# Fitting a nanobody to the strands of a PH domain

A face of β-strands poses an awkward chemical problem when it mixes greasy side chains with charged ones. A binder has to cover the nonpolar surface without cutting the charges off from water or a partner. Our target, a PH domain-containing protein from Streptomyces, has such a face, with phenylalanine, methionine and isoleucine among histidine, lysine and glutamate.

Target sequence: MAVDRRNSVVVDINGVAFEDHGVSVDFSWEEIRSVHYKASGNGKALMVAVIHLDGGFFECAVEAKPRERLHQWFAHLAQVLGHYRPMG

Starting nanobody (VHH): QLQLVESGGGLVQPGGSLRLSCEASGSVLSIWLMAWYRQAPGKQRELVAWITDTGIRDYADSVKGRFTISRDNAKNTVYLQMNSLRPEDTAIYYCAALADTSSGLPLHWGKGTPVTVSS

Co-folded model of the target and the binder:
């Protein structure tokens, strides 16, 4: 789980959940075409994008404070996505 | 502050080809994901293809094998090569981009370029 004061990203057995300024959206693994993540250009935030099977793009960015937490979030995402991403 | 401008649409016969371009301009840290959508009259907008800044890409099933998405990161431009066009491909084609700004990751849309496939 990645969280800051306004936003969160949770990736688990159920799928991907975003909270963005109090607005929540959940995606089950069956609804997800792909999940992508990277660090923001200024190095301060985790960016996550979900491409939905219906074609929607959904995004959430979560600022890491302290910045060392970003590396922890990347490691956890790599593990979780490797575990829950179905082959097809 | 990001602007997306599509071009390359037009009238073409079935079986023909078109190449769409979308140039992104404005002040952003980077452009992460770029995509093409289309909207036919009376239908909802649908995703056609997408491509990441590292070249990972995919397509809607209806266009696989006929359309190719590519991008030129130095020009902040995405392309859609459309071959073997069918009347069902008639739509307004929109460019979309997820751009990293200093204040977020907003999704931006172009104004669209019309494509008509008709005999």
């Amino acid at each position: 789980m990645a969280v800051d004061r306004r936003n969160s990203v949770v990736v688990d057995i159920n799928g991907v959940a975003f909270e963005d300024h109090g607005v929540s959206v959940d995606f089950s693994w069956e609804e997800i075409r792909s999940v992508h993540y990277k660090a923001s250009g200024n190095g301060k935030a985790l960016m996550v994008a979900v491409i939905h099977l219906d074609g929607g793009f959904f995004e959430c960015a979560v600022e890491a404070k302290p910045r060392e937490r970003l590396h922890q979030w990347f490691a956890h995402l790599a593990q979780v996505l490797g575990h829950y991403r179905p082959m097809g | 502050q990001l602007q997306l401008v599509e071009s390359g649409g037009g009238l073409v016969q079935p079986g023909g080809s078109l190449r769409l371009s979308c140039e992104a301009s404005g002040s952003v840290l980077s452009i992460w994901l770029m995509a093409w959508y289309r909207q036919a009259p009376g239908k909802q907008r649908e995703l056609v293809a997408w491509i990441t800044d590292t070249g990972i890409r995919d397509y809607a099933d209806s266009v696989k094998g006929r359309f190719t998405i590519s991008r030129d990161n130095a020009k902040n431009t995405v392309y859609l090569q459309m071959n073997s066009l069918r009347p069902e491909d008639t739509a307004i084609y929109y460019c979309a981009a997820l751009a990293d700004t200093s204040s977020g990751l907003p999704l931006h849309w172009g104004k669209g370029t019309p494509v008509t496939v008709s005999s």

Residues are numbered sequentially along each chain, with no antibody numbering scheme. All structures and binding changes here are computed, not measured. Each variant is made from, and compared with, the incumbent, the best design so far.

## CDR1, CDR2 and the strand face

Is the variant with binder Trp32 to Lys and Asp53 to Trp an improvement or a regression?

Prediction: a large regression. In the starting design, Trp32 of CDR1 lies across the target's His36 to Lys38 and Met47 to Ala49, while Asp53 of CDR2 forms a salt bridge with target Lys38. The variant has no reliable modelled pose. Losing either the ring or the charge pair could be responsible.

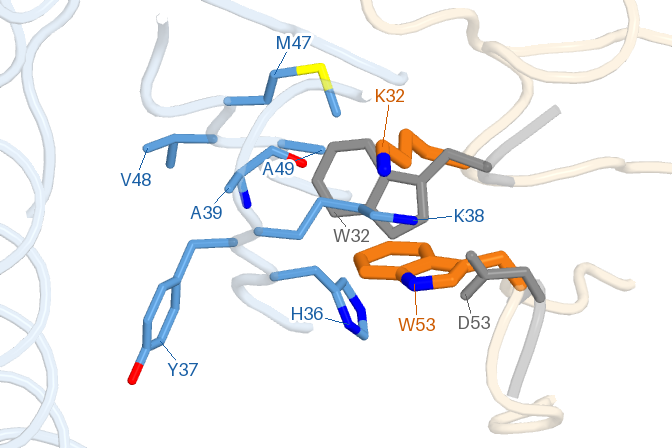
Trp32 to Lys and Asp53 to Trp are laid onto the earlier pose, with old side chains gray, new ones orange and target residues, including His36, Lys38 and Met47, blue. The close-ups each come from a single predicted structure, whose polar contacts are dashed; the discussion ignores those that don't recur across predictions.

Does Trp50 to Lys, in CDR2, disrupt the binder's association with the target?

Prediction: yes, association is disrupted. Trp50 rests against target His36, Ile51 and Phe57, and the lysine variant cannot be placed confidently. A flexible, charged chain is probably a poor cover for this largely nonpolar patch.

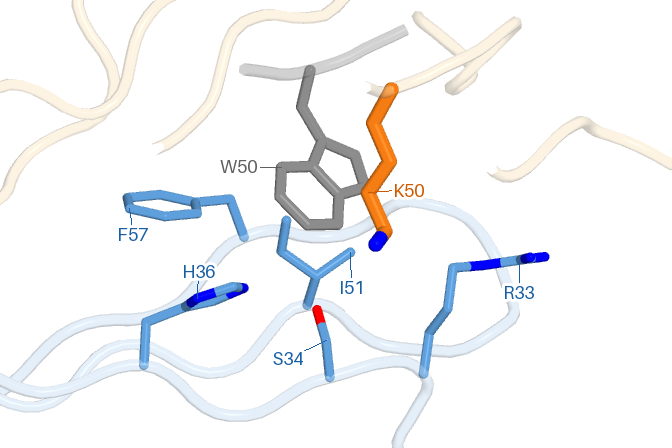
Trp50 to Lys is shown with target His36, Ile51 and Phe57.

## Around target Phe57 and Glu59

Is the nanobody with Leu33 to Val and Leu107 to Gly going to bind worse?

Prediction: yes, worse. Leu33 of CDR1 leans on target Phe57, and Leu107 of CDR3 grazes target Glu59. Both substitutions remove nonpolar bulk, which may loosen the fit, but the new pose is uncertain and their effects cannot be separated.

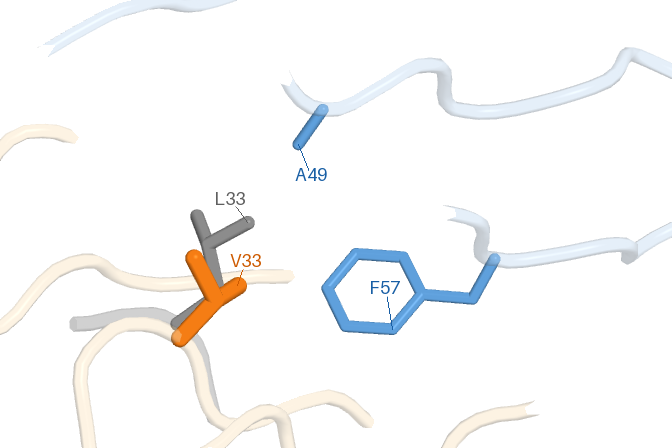
Leu33 to Val is shown with target Ala49 and Phe57.

Is binder Leu107 to Tyr expected to strengthen or weaken binding?

Prediction: it weakens binding. Leucine makes only glancing contact with target Glu59, and tyrosine yields no dependable pose. The ring may be hard to accommodate, though so light a contact explains little.

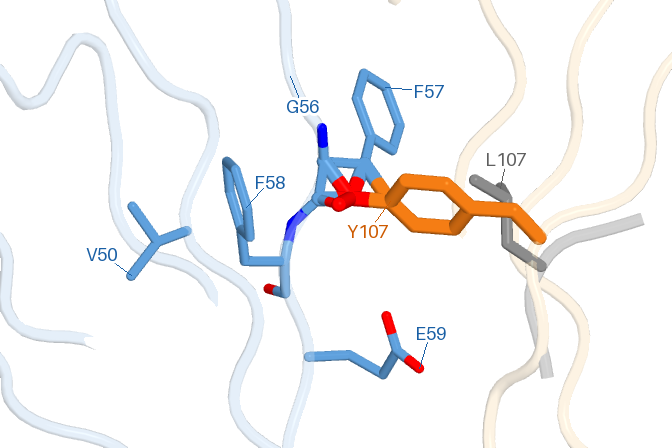
Leu107 to Tyr appears beside target Phe57, Phe58 and Glu59.

Does binder Leu33 to Ile reduce binding?

Prediction: no, it increases it, and this variant becomes the incumbent. Isoleucine keeps the contact with target Phe57 and also reaches target His36. The two side chains are isomers, so the gain plausibly comes from shape: branching closer to the backbone seems to fill this space better.

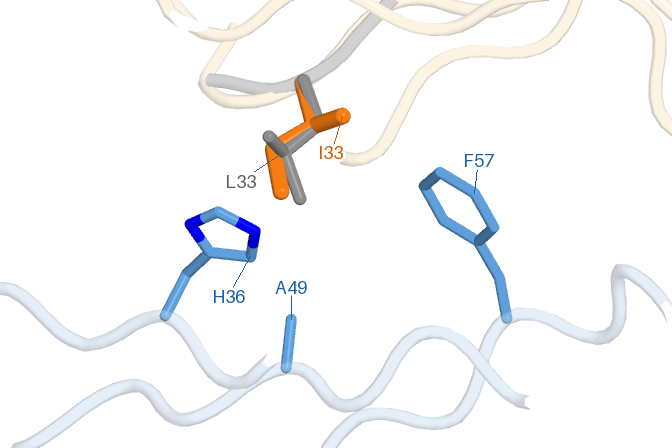
Leu33 to Ile is shown with target His36, Ala49 and Phe57.

## The target's Ser40 loop and His36

For binding, is Asp100 to Ile in CDR3 an improvement or a regression?

Prediction: a large regression. Asp100 sits against target Ser40 and Met47 and hydrogen-bonds to the backbone of target Gly41. An isoleucine side chain cannot make that bond, which may be why the variant finds no convincing pose.

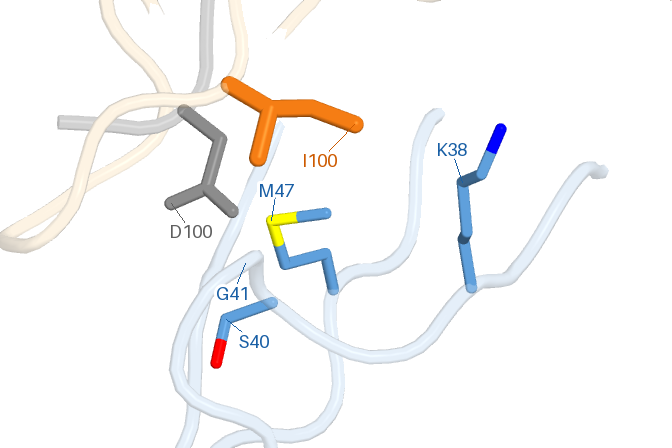
Asp100 to Ile appears beside target Ser40, Gly41 and Met47.

Do binder Ile56 to Ser and Asp100 to Glu together disrupt association?

Prediction: no, they promote it, and both pass into the incumbent. Glu100 preserves the aspartate's contacts, including the bond to target Gly41. In CDR2, Ile56 brushes target His36, whereas Ser56 has no lasting contact. The binder's framework Tyr37 also gains packing against target Gly55. A longer acid might reach the loop more comfortably, but neither substitution can be credited alone.

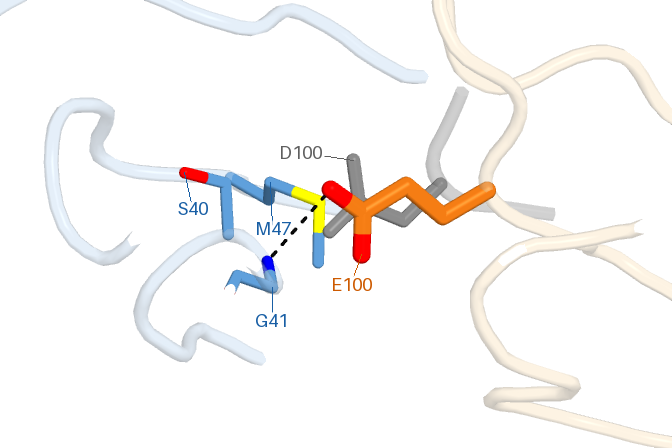
Asp100 to Glu is shown with target Ser40, Gly41 and Met47.

Will the nanobody with Ile33 to Trp and Thr52 to Leu bind worse?

Prediction: yes, far worse. Ile33 fits against target His36 and Phe57, and Thr52 of CDR2 just reaches the same histidine. Enlarging both may crowd this area, although without a trustworthy pose the cause stays open.

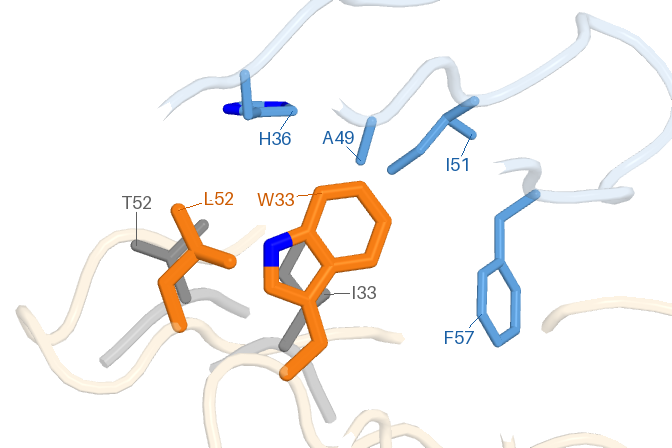
Ile33 to Trp and Thr52 to Leu appear with target His36, Ile51 and Phe57.

## The edge of CDR3

Should binder Pro106 to Gly strengthen or weaken binding?

Prediction: it strengthens binding, and Gly106 joins the incumbent. Proline has no persistent target contact, and glycine only skims target Glu59, so contacts hardly explain the gain. Removing proline's backbone constraint may let CDR3 settle more easily.

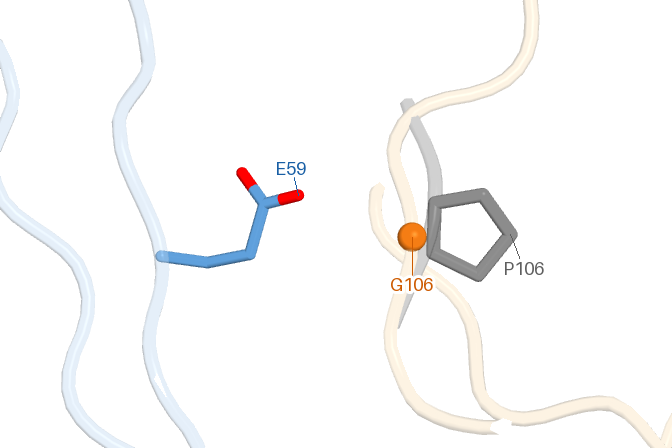
Pro106 to Gly is shown with target Glu59.

## The aromatic residues of CDR1 and CDR2

Does binder Trp32 to Asp reduce binding?

Prediction: yes, it reduces it greatly. Tryptophan spans the target strands carrying Tyr37 and Val48, while the aspartate variant has no well-defined pose. A small carboxylate presumably covers little of that surface and is costly to take out of water.

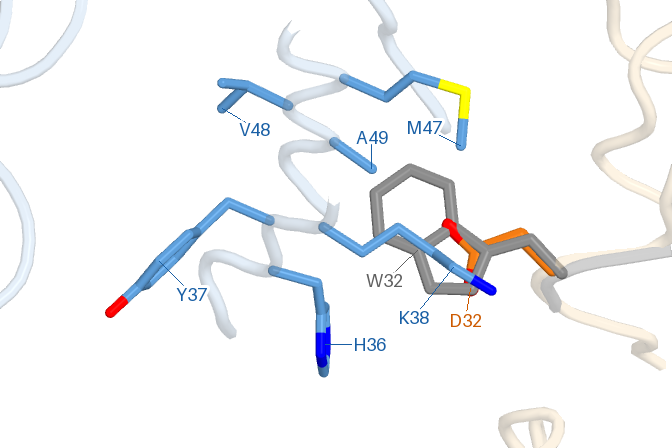
Trp32 to Asp is laid onto the earlier pose beside target Tyr37, Lys38 and Val48.

Is the variant with binder Trp32 to Tyr and Ala35 to Met a step forward or back?

Prediction: a long step back. Tyrosine offers a smaller ring where Trp32 covers the strands, and methionine adds bulk where Ala35 of CDR1 meets target Phe57. No reliable pose emerges, and either substitution could be at fault.

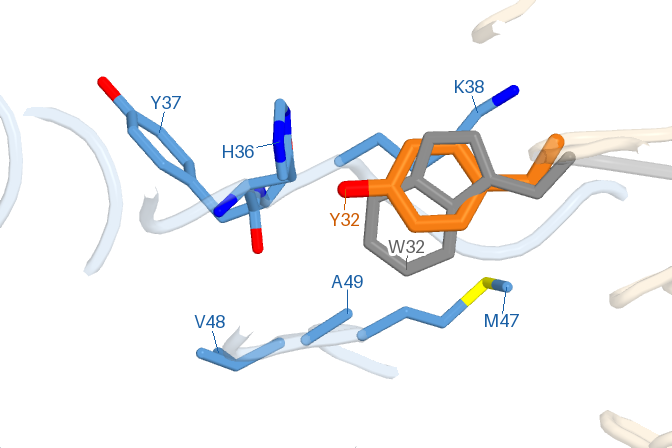
Trp32 to Tyr is shown with target His36, Lys38 and Met47.

Does binder Trp50 to Tyr disrupt association?

Prediction: no, association is about the same, and the incumbent keeps Trp50. Tyrosine retains the contacts with target His36 and Ile51 and adds a hydrogen bond to target Ser34. Binder Leu47 trades target Phe57 for Arg33, while binder Leu98 picks up Phe57. Given the lysine result, an aromatic ring seems to be what matters here, with the extra bond bringing no net gain.

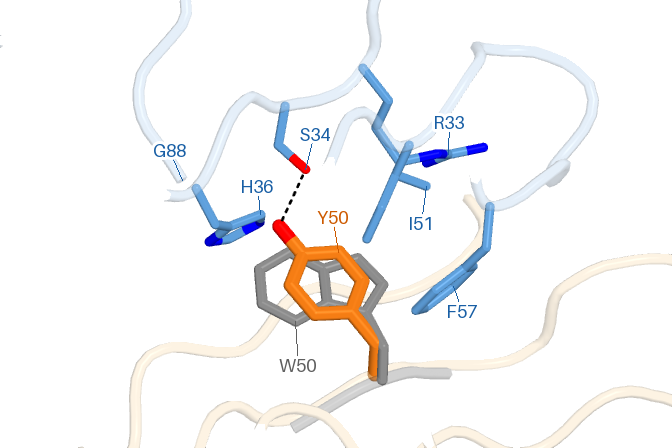
Trp50 to Tyr appears with target Ser34, His36, Ile51 and Phe57.

Is the nanobody with Trp32 to Leu going to bind worse?

Prediction: yes, much worse. Tryptophan's broad contact, from target His36 across to Ala49, gives way to an uncertain pose. Leucine is hydrophobic too, which suggests that greasiness cannot stand in for the wide, flat indole.

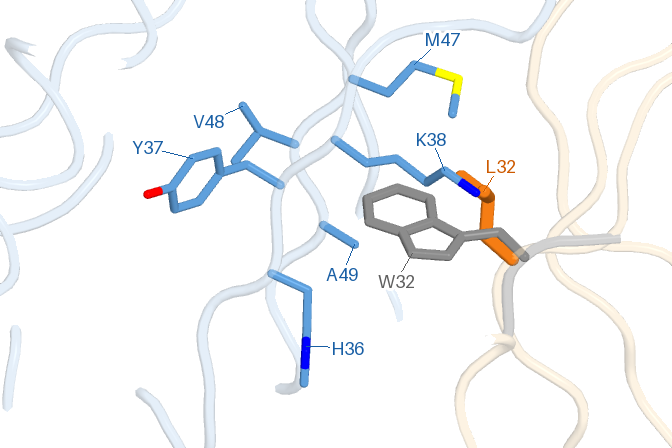
Trp32 to Leu is laid onto the earlier pose beside target His36, Met47 and Ala49.

Is binder Trp32 to Ser expected to strengthen or weaken binding?

Prediction: it weakens binding sharply. Once more the ring over the target strands is gone and the binder cannot be positioned with confidence. Serine is uncharged, so lost surface is the likeliest thread linking the substitutions here.

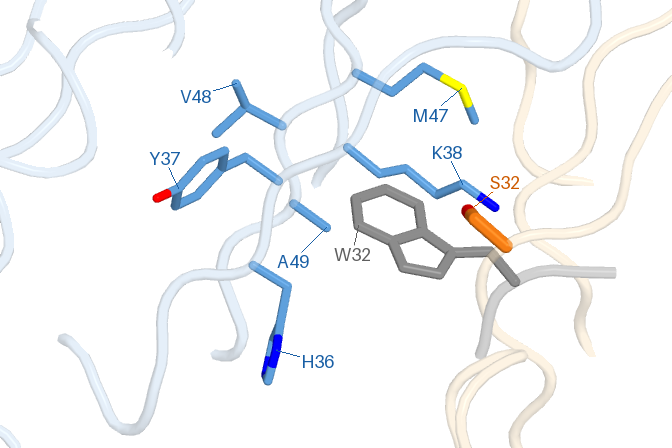
Trp32 to Ser is shown with target Tyr37, Lys38 and Val48.

## CDR3 at target Met47 and Glu59

Does binder Leu105 to Asn reduce binding?

Prediction: yes, by a wide margin. Leu105 nestles against target Met47 and Glu59. Asparagine gives up that packing and hydrogen-bonds to Glu59 instead. The bond probably fails to repay the loss, since water can already satisfy both partners.

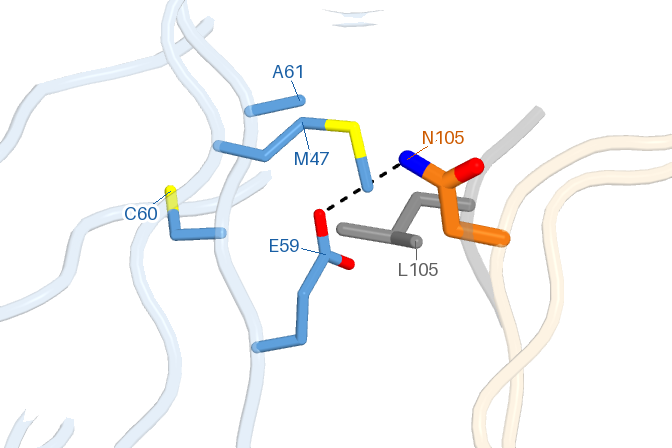
Leu105 to Asn appears with target Met47, Glu59 and Ala61.

Is binder Gly106 to Lys an improvement or a regression over the incumbent?

Prediction: neither; it performs on par, so Gly106 stays. Like glycine, lysine makes only faint contact with target Glu59, and no salt bridge appears. This suggests that the earlier gain owes more to removing proline than to adding glycine.

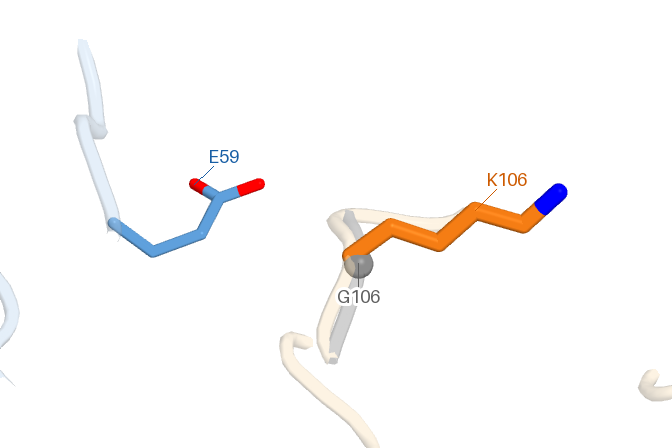
Gly106 to Lys is shown with target Glu59.

Does binder Leu105 to Asp disrupt association?

Prediction: yes, severely. Aspartate still meets target Met47, but it puts a negative charge close to target Glu59, where leucine offers a neutral surface. Repulsion probably adds to the cost of making this position polar.

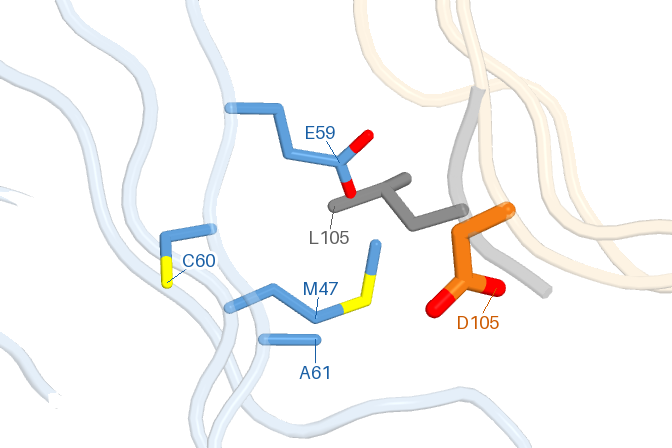
Leu105 to Asp appears beside target Met47, Glu59 and Cys60.

Will the nanobody with Val28 to Ile and Leu105 to Ala bind worse?

Prediction: yes, far worse. Position 28 in CDR1 makes no stable target contact with either side chain. Ala105 scarcely reaches target Met47 and Glu59, and binder Tyr37 loses its packing against target Phe57. Shortening Leu105 is the likelier cause, though this pair does not isolate it.

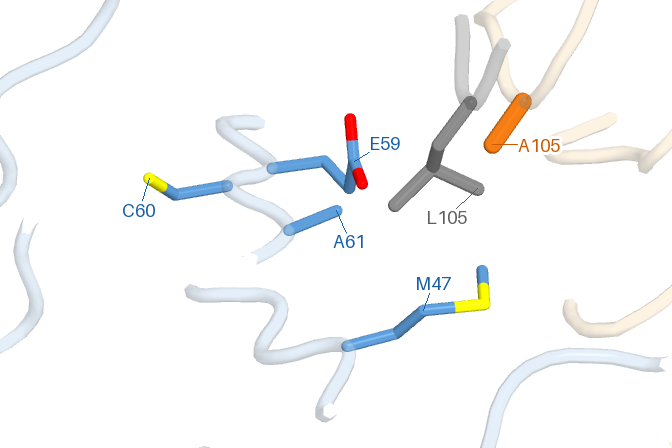
Leu105 to Ala is shown with target Met47, Glu59 and Ala61.

## The whole interface

The best design carries Leu33 to Ile, Ile56 to Ser, Asp100 to Glu and Pro106 to Gly. It is predicted to bind far better than the start, and its interface is modelled with confidence.

Final sequence: QLQLVESGGGLVQPGGSLRLSCEASGSVLSIWIMAWYRQAPGKQRELVAWITDTGSRDYADSVKGRFTISRDNAKNTVYLQMNSLRPEDTAIYYCAALAETSSGLGLHWGKGTPVTVSS

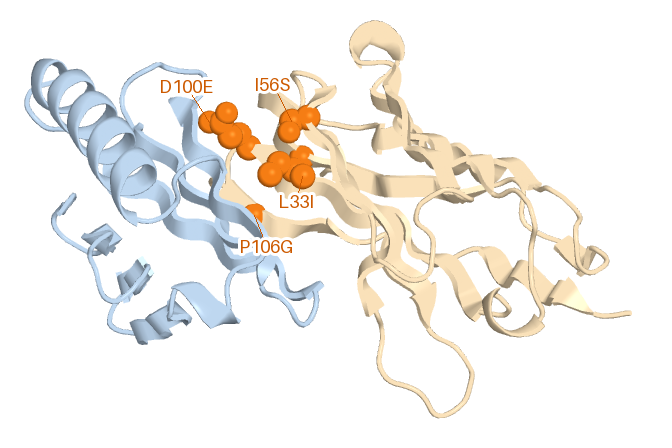
The final complex has the target in pale blue, the binder in pale orange and the side chains that differ from the start as orange spheres.

What does this target want from a binder? The predictions favor broad aromatic cover on its strands: tryptophan at binder position 32, and tryptophan or tyrosine at 50. They favor well-fitted aliphatic side chains nearby, with isoleucine at 33 against target His36 and Phe57, and leucine at 105 against target Met47 and Glu59. Binder Ala35, Tyr37, Leu47 and Leu107 complete the packing around Phe57.

Among polar contacts, they favor an acid at binder position 100 that can bond to the target's Gly41 backbone. The salt bridge from binder Asp53 to target Lys38 also persists, though its contribution is never tested alone. At binder position 106, glycine and lysine serve about equally.

The predictions argue against proline at 106, lysine at 50, tyrosine at 107 and isoleucine at 100, and they urge caution about adding bulk around target His36 and Phe57. Most consistently, they penalize variants that shrink binder Trp32 or make Leu105 polar, even when the exchange at 105 brings a new hydrogen bond.